# Reading the interface of a minibinder for a DUF2384 protein

Target, a DUF2384 domain-containing protein from Alphaproteobacteria: MPNNSAAIQLTLVQPTPANSAVDRITDEEAAALARTTVNLFRAWGLSDAEACTLLGGMALRTWARWKEGAIGRIDRDLRARMAILMGIHKGLRHLFRDPARGYAWIRKPNAFFAGQSALDVMMRGEMTDLIDVRGFLDAERGAW

Starting minibinder, 65 residues: MTALEQAKQIFKELGIETESDQVAYLRVAIRNGLFDDKFMEDFEKVEGGSFTESVKKFVKEVRKQ

This is the structural model for those sequences.
């Protein structure tokens, strides 16, 4: 069935897909995400080693500088990781009315992750590991 | 929960205190589709003339909360 509304709808359709928006993050926006990520990881109670692993093997001295507010250049991989981490936080906020329960959840063993916690999965260190945790949270919210 | 209430809660939880960081966070988060349709309906009622100005105006409303 040809679809005049669908063709026109492509021009009137939803905001830019997430991937294209990540590719256009400005340096100032990336720095703001970095400051937000420091606070997120503090709320999650991550060690410095854990934080560095989730950020793709960041050097401990770079992470220390981030915690002091000294944000340097942020490459594309790191920008993508931070965006995924913001999505994980939003997913936790959707599922858990009490933020503290969401923060505790990341350490709880989970049958979906074969008995590992979400943090165990993320500690594998690959971007796909972050995507897997976000994907679980998105599926648990039941729609988007 | 309204979009203003959601944003205020996120800013508090993540310690996003300055207006400029709040604007930057929301520009990135909205572009990345982190918010549902109900949030976006509320956000889209903000008449800023551009995406960035709409975010700035929205943040000013959040900060009045």

The target site is mostly helical. Its nonpolar residues, including Ile25, Ala32, Leu33, Leu40 and Met86, lie among acidic Glu28 and Glu29 and basic Arg35, Lys90 and Arg93. The binder meets them with its first two helices and adjoining loops.

All structures and binding outcomes here are computed predictions, not measurements. Every swap is made in the binder, and each design is built on and compared with the running best, initially the starting sequence.

## Design 1

Q: What happens to binding in the Tyr25→Phe variant?

A: It likely goes down sharply. Tyr25, in binder helix 2, rests against target Met86. Phenylalanine keeps that contact and adds target Thr36, so the contacts do not explain the drop. The missing hydroxyl presumably matters, and Tyr25 stays.

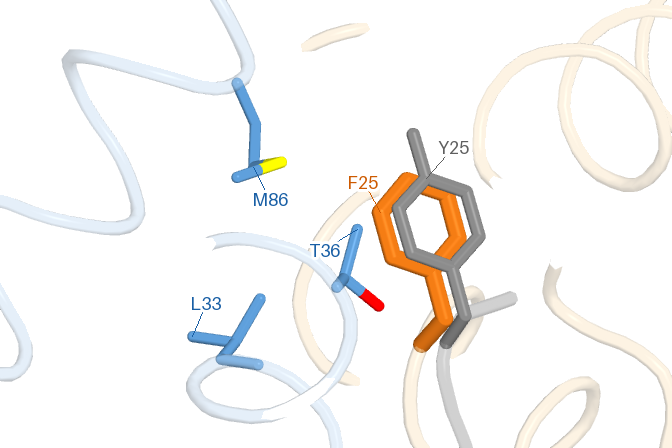
Tyr25→Phe, with the old side chain gray, the new one orange, and target Leu33, Thr36 and Met86 blue. Only one of the repeated predictions is pictured each time, with dashes for its possible hydrogen bonds; the discussion ignores those that don't recur across predictions.

## Design 2

Q: How does Glu13→Arg change affinity for the target?

A: It probably lowers it greatly. Glu13, in binder helix 1, hydrogen-bonds to target His89 and forms a salt bridge with target Arg93. The arginine variant cannot be placed reliably, perhaps because it brings a positive charge up to Arg93. The swap is dropped.

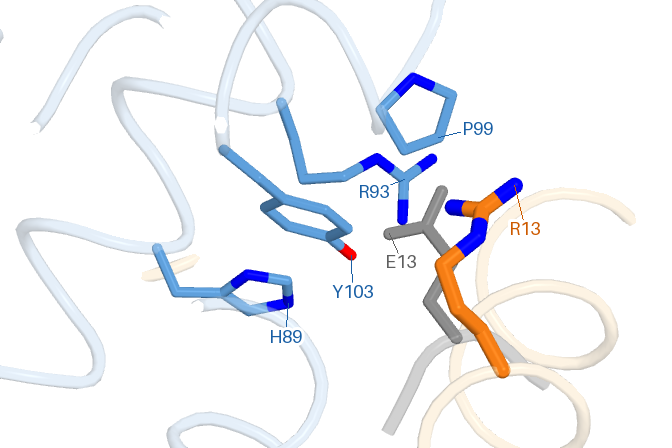
Glu13→Arg beside target His89, Arg93, Pro99 and Tyr103.

## Design 3

Q: Is the Arg31→Val variant affinity-enhancing, affinity-reducing or neutral?

A: It is predicted to be strongly affinity-reducing. Arg31, in binder helix 2, forms a salt bridge with target Glu29, whereas valine touches target Ala21. Binder Leu34 gains packing and a backbone hydrogen bond with target Lys90, apparently too little to replace the charge pair. Arg31 stays.

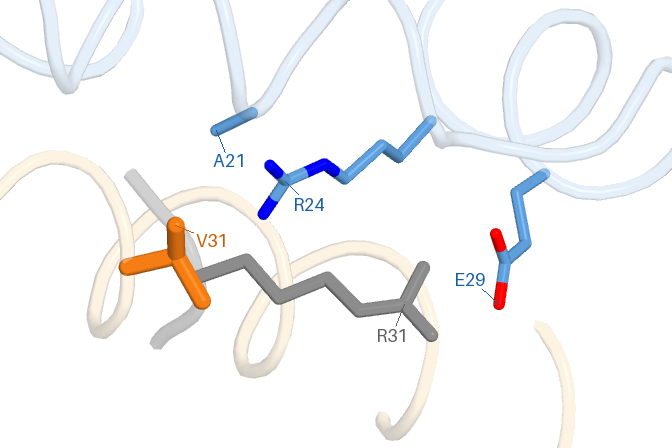
Arg31→Val with target Ala21, Arg24 and Glu29.

## Design 4

Q: What happens to binding with Gln6→Tyr, Ile16→Thr and Leu34→Glu together?

A: It likely falls steeply. Beforehand, Gln6 in helix 1 grazes target Lys90, while the binder's loops set Ile16 against target Thr36 and Leu34 against target Met86 and Gly87. The variant has no dependable pose. Making nonpolar packing residues polar could be the cause, but no swap can be singled out, and none is kept.

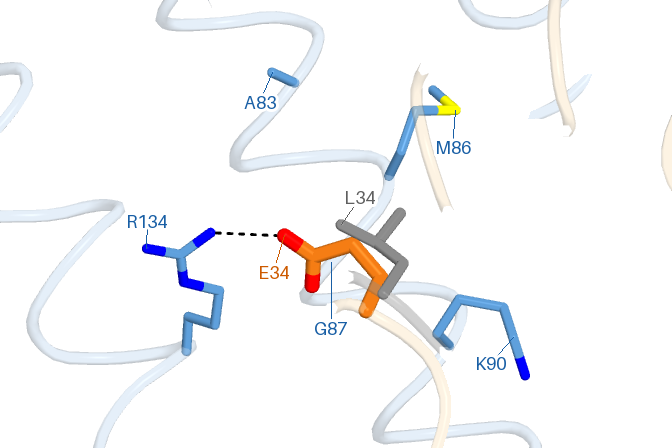
Leu34→Glu near target Met86, Gly87 and Lys90.

## Design 5

Q: How do Glu13→Leu, Gly15→Lys and Glu61→Asn change affinity?

A: They probably raise it greatly. Leu13 gives up glutamate's hydrogen bond to target His89 and salt bridge to Arg93, and lies against target Arg93 and Pro99. Proline's ring and arginine's hydrocarbon stem can both accommodate a nonpolar neighbour.

Binder loop position 15 only brushes target Asn39 before and after, and position 61 in helix 4 makes no lasting contact. Binder Leu34 also gains packing with target Lys90. Leu13 is the plausible contributor, though this design does not isolate it. All three swaps enter the running best.

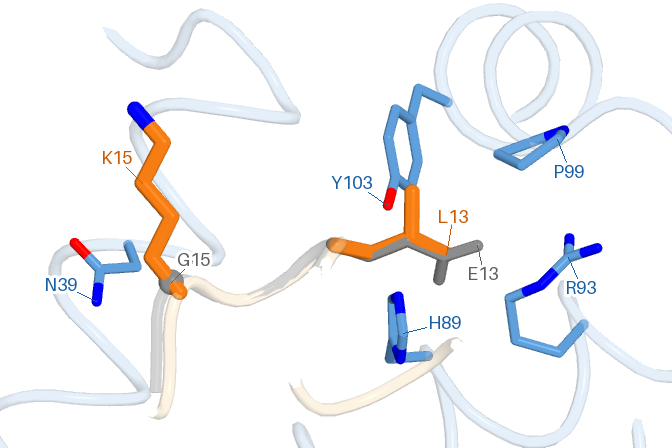
Glu13→Leu and Gly15→Lys with target Asn39, His89, Arg93 and Pro99.

## Design 6

Q: Does Gln9→Gly count as affinity-enhancing, affinity-reducing or neutral?

A: Affinity-reducing, by prediction. Gln9, in binder helix 1, hydrogen-bonds to target Arg93, while glycine has no steady partner. The lost bond and glycine's tendency to loosen helices may both contribute. Gln9 stays.

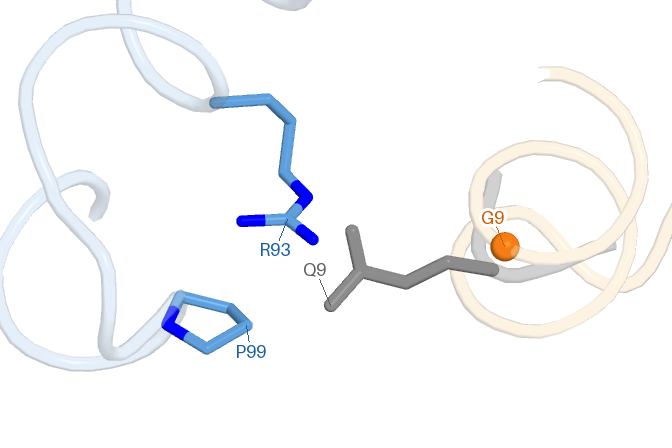
Gln9→Gly beside target Arg93 and Pro99.

## Design 7

Q: What happens to binding with Asp21→Glu, Tyr25→Phe and Leu34→Asp together?

A: It likely drops a long way. In the running best, Asp21 in helix 2 touches target Ala32 and pairs with target Arg35. Binder Tyr25 meets target Met86, and Leu34 covers target Met86, Gly87 and Lys90. The variant's placement is uncertain. Tyr25→Phe has already fared poorly alone, so the other swaps cannot be judged here. None is kept.

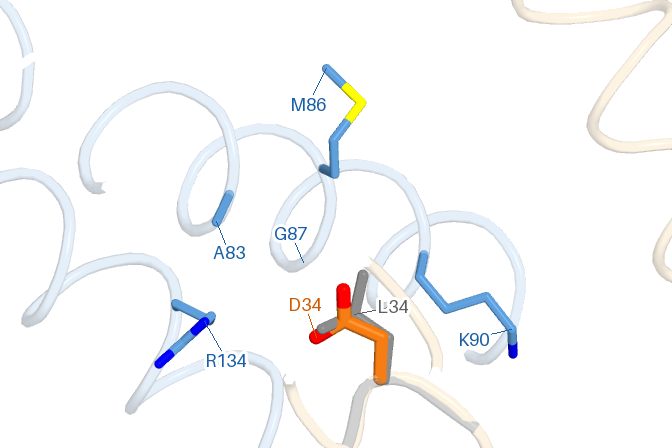
Leu34→Asp, laid onto the earlier design's pose, near target Met86, Gly87 and Lys90.

## Design 8

Q: How does Tyr25→Phe alone change affinity in the current running best?

A: It probably lowers it greatly. Binder Tyr25 leans on target Met86, and with phenylalanine no reliable pose emerges. The swaps from design 5 apparently do not make the hydroxyl dispensable, so tyrosine remains.

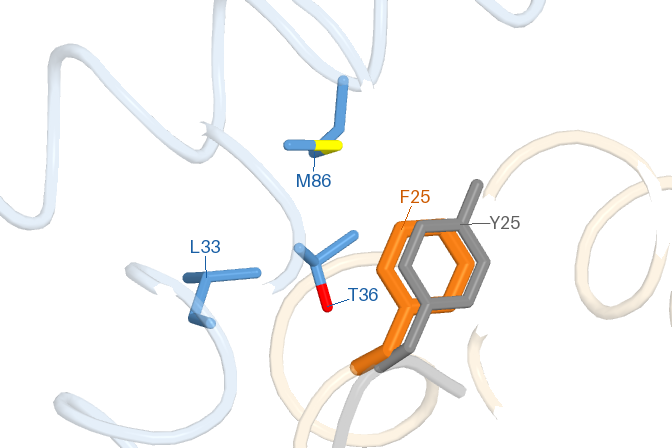
Tyr25→Phe with target Leu33, Thr36 and Met86.

## Design 9

Q: Is the Leu13→Glu variant affinity-enhancing, affinity-reducing or neutral?

A: It is expected to be affinity-reducing. Glutamate restores the salt bridge to target Arg93 and hydrogen-bonds to target Tyr103, but loses leucine's contact with target Pro99. This reversal isolates position 13 and credits leucine with at least part of design 5's gain. Nonpolar packing may be worth more here than polar bonds that compete with water. Leu13 stays.

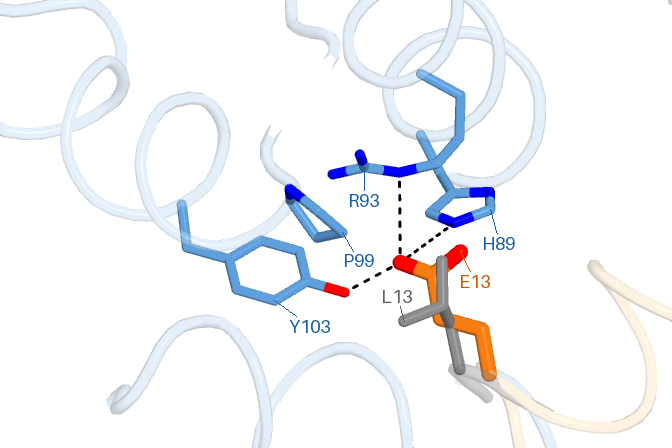
Leu13→Glu among target His89, Arg93, Pro99 and Tyr103.

## Design 10

Q: What happens to binding in the Leu14→Phe variant?

A: It likely goes down sharply. Leu14, in binder helix 1, nestles among target Thr36, Leu40 and His89 and makes a backbone hydrogen bond to target Asn39. The phenylalanine variant has no trustworthy placement, suggesting that a larger, rigid ring does not fit. Leu14 stays.

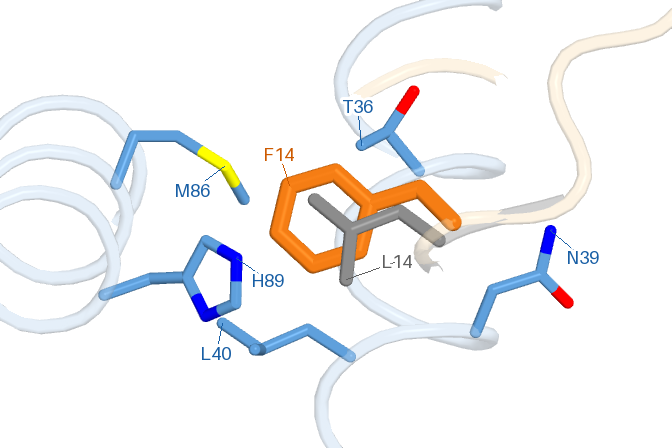
Leu14→Phe with target Thr36, Asn39, Leu40 and His89.

## Design 11

Q: How does Val28→Ile change affinity for the target?

A: It probably lowers it. Val28, in binder helix 2, sits against target Ile25 and Leu33. Isoleucine keeps these contacts and also reaches target Glu29, so no lost contact explains the result. The extra carbon may crowd a snug site. Val28 stays.

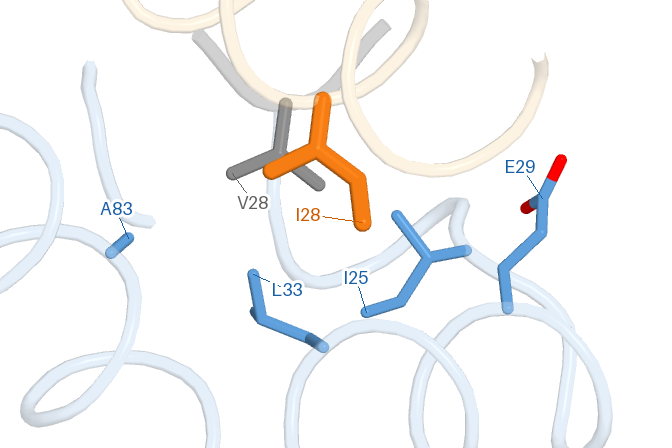
Val28→Ile beside target Ile25, Glu29 and Leu33.

## Design 12

Q: Does Leu13→Pro count as affinity-enhancing, affinity-reducing or neutral?

A: Strongly affinity-reducing, as modelled. Proline keeps target Pro99 but loses Arg93, and the pose shifts. Binder Leu14 trades packing with target Thr36 for Asn39, and binder Leu34 leaves target Met86, although binder Gln9 and Ile10 gain backbone hydrogen bonds. Lacking a backbone NH, proline may distort helix 1. The swap is dropped.

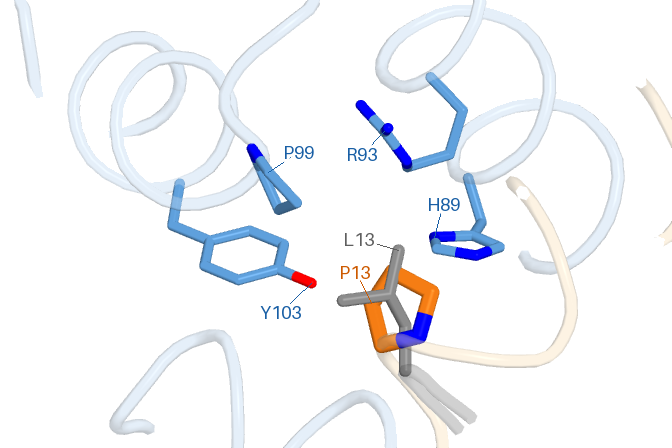
Leu13→Pro with target His89, Arg93, Pro99 and Tyr103.

## Design 13

Q: What happens to binding in the Ala24→Arg variant?

A: It likely goes up. Ala24, in binder helix 2, touches target Glu29, while arginine stretches across target Glu28, Glu29 and Ala32. A long, positive side chain plausibly suits this acidic patch, enough to outweigh the like charge of nearby target Arg35 and binder Leu34's lost contact with target Lys90. Arg24 joins the running best.

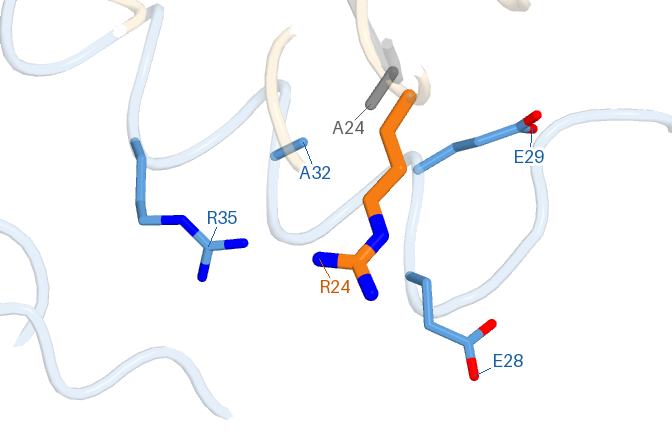
Ala24→Arg with target Glu28, Glu29, Ala32 and Arg35.

## Design 14

Q: How does Tyr25→Phe change affinity with binder Arg24 next door?

A: It probably lowers it greatly again. Tyr25 now contacts target Leu33, Thr36 and Met86, and phenylalanine loses Met86. Binder Asp21 also leaves target Ala32, while binder Ile10 gains target His89. Since phenylalanine keeps Met86 in design 1 and still fares poorly, the common factor is the missing hydroxyl, whose role remains unclear. Tyr25 stays.

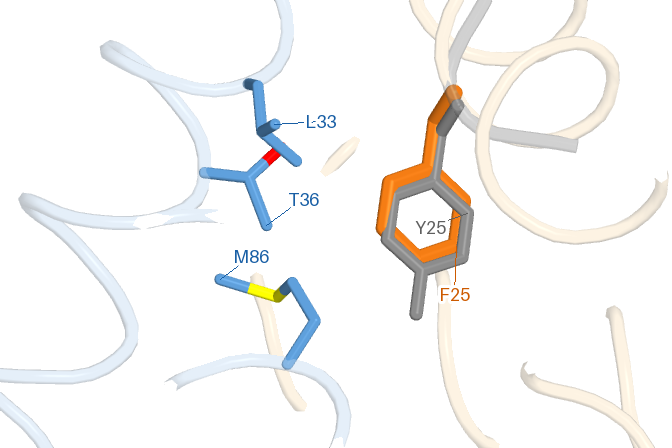
Tyr25→Phe beside target Leu33, Thr36 and Met86.

## Design 15

Q: Is the Phe35→Val variant affinity-enhancing, affinity-reducing or neutral?

A: It is predicted to be affinity-enhancing. Either residue in this binder loop only skims target Lys90, so local contacts offer no explanation. Elsewhere, binder Leu13 gains packing with target His89, hinting that the smaller side chain helps indirectly. Val35 joins the running best.

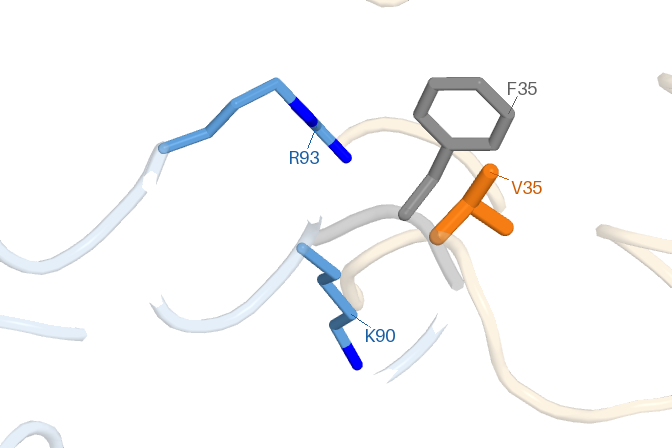
Phe35→Val near target Lys90 and Arg93.

## Design 16

Q: What happens to binding with Leu13→Phe, Arg27→Ser and Val35→Ile together?

A: It likely falls steeply. Phe13 keeps target Arg93 and Pro99 but loses His89. Ser27, in helix 2, gives up arginine's salt bridge and scarcely reaches target Glu29. Ile35 gains a backbone hydrogen bond to target Lys90 as binder Gly33 loses one.

The pose also shifts, parting binder Ile10 from target Arg93 and binder Leu34 from target Met86. Added bulk and the lost charge pair are both plausible causes, but cannot be separated. None of the swaps is kept.

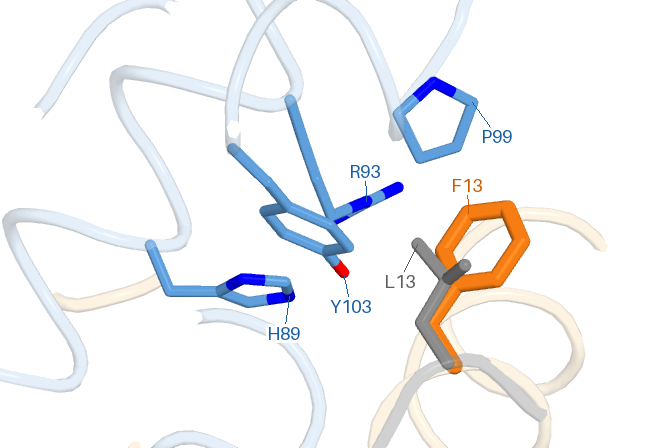
Leu13→Phe among target His89, Arg93, Pro99 and Tyr103.

## Design 17

Q: How does Asp37→Gly change affinity for the target?

A: It probably leaves it about the same. Position 37, in binder helix 3, has no persistent target contact with either residue, which may explain its tolerance. The running best keeps Asp37.

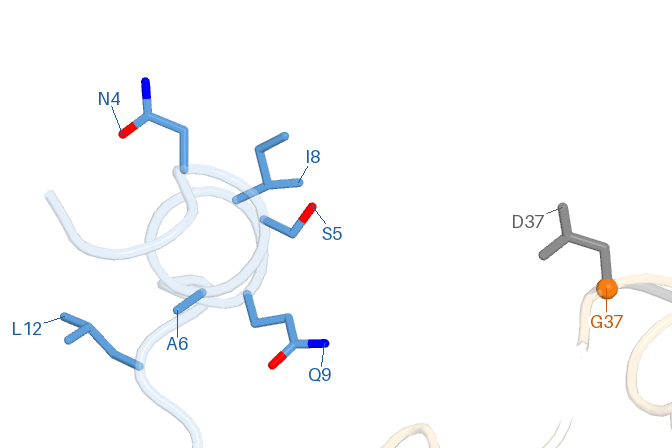
Asp37→Gly with target Asn4, Ser5, Ala6, Ile8, Gln9 and Leu12.

## The overall best

Design 15 is the best overall, with predicted binding far better than the start. It carries Glu13→Leu, Gly15→Lys, Ala24→Arg, Phe35→Val and Glu61→Asn.

Final sequence: MTALEQAKQIFKLLKIETESDQVRYLRVAIRNGLVDDKFMEDFEKVEGGSFTESVKKFVKNVRKQ

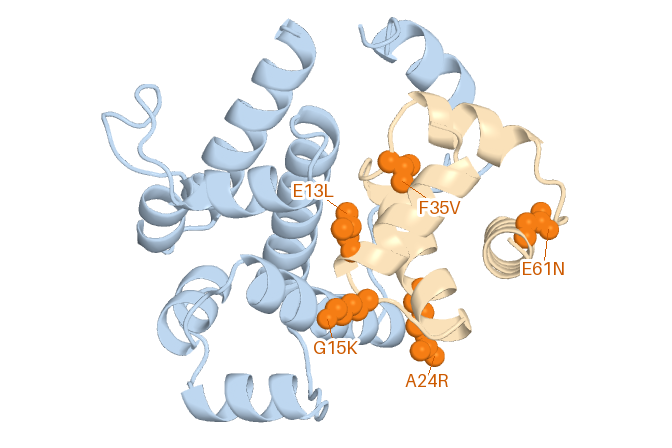
The final complex, with the target pale blue, the binder pale orange, and side chains that differ from the start as orange spheres.

## What this target wants from a binder

On binder helix 1, the predictions favor leucine at 13, against target His89, Arg93 and Pro99, and leucine at 14, against target Thr36, Leu40 and His89. They also prefer glutamine to glycine at 9.

On helix 2, they favor Tyr25 against target Leu33, Thr36 and Met86, and compact Val28 against target Ile25 and Leu33. Complementary charges surround this packing: in the final model, binder Asp21, Arg24 and Arg27 form salt bridges with target Arg35, Glu28 and Glu29, respectively. Arginine is also preferred to valine at 31, although its early salt bridge is absent from the final interface.

In the binder's loops, the favored design keeps nonpolar Ile16 on target Thr36 and Leu34 on target Met86, though neither is tested alone, and has valine in place of phenylalanine at 35.

The predictions argue against arginine, glutamate or proline at binder position 13, phenylalanine at 14 and isoleucine at 28, and most consistently against removing the hydroxyl of Tyr25.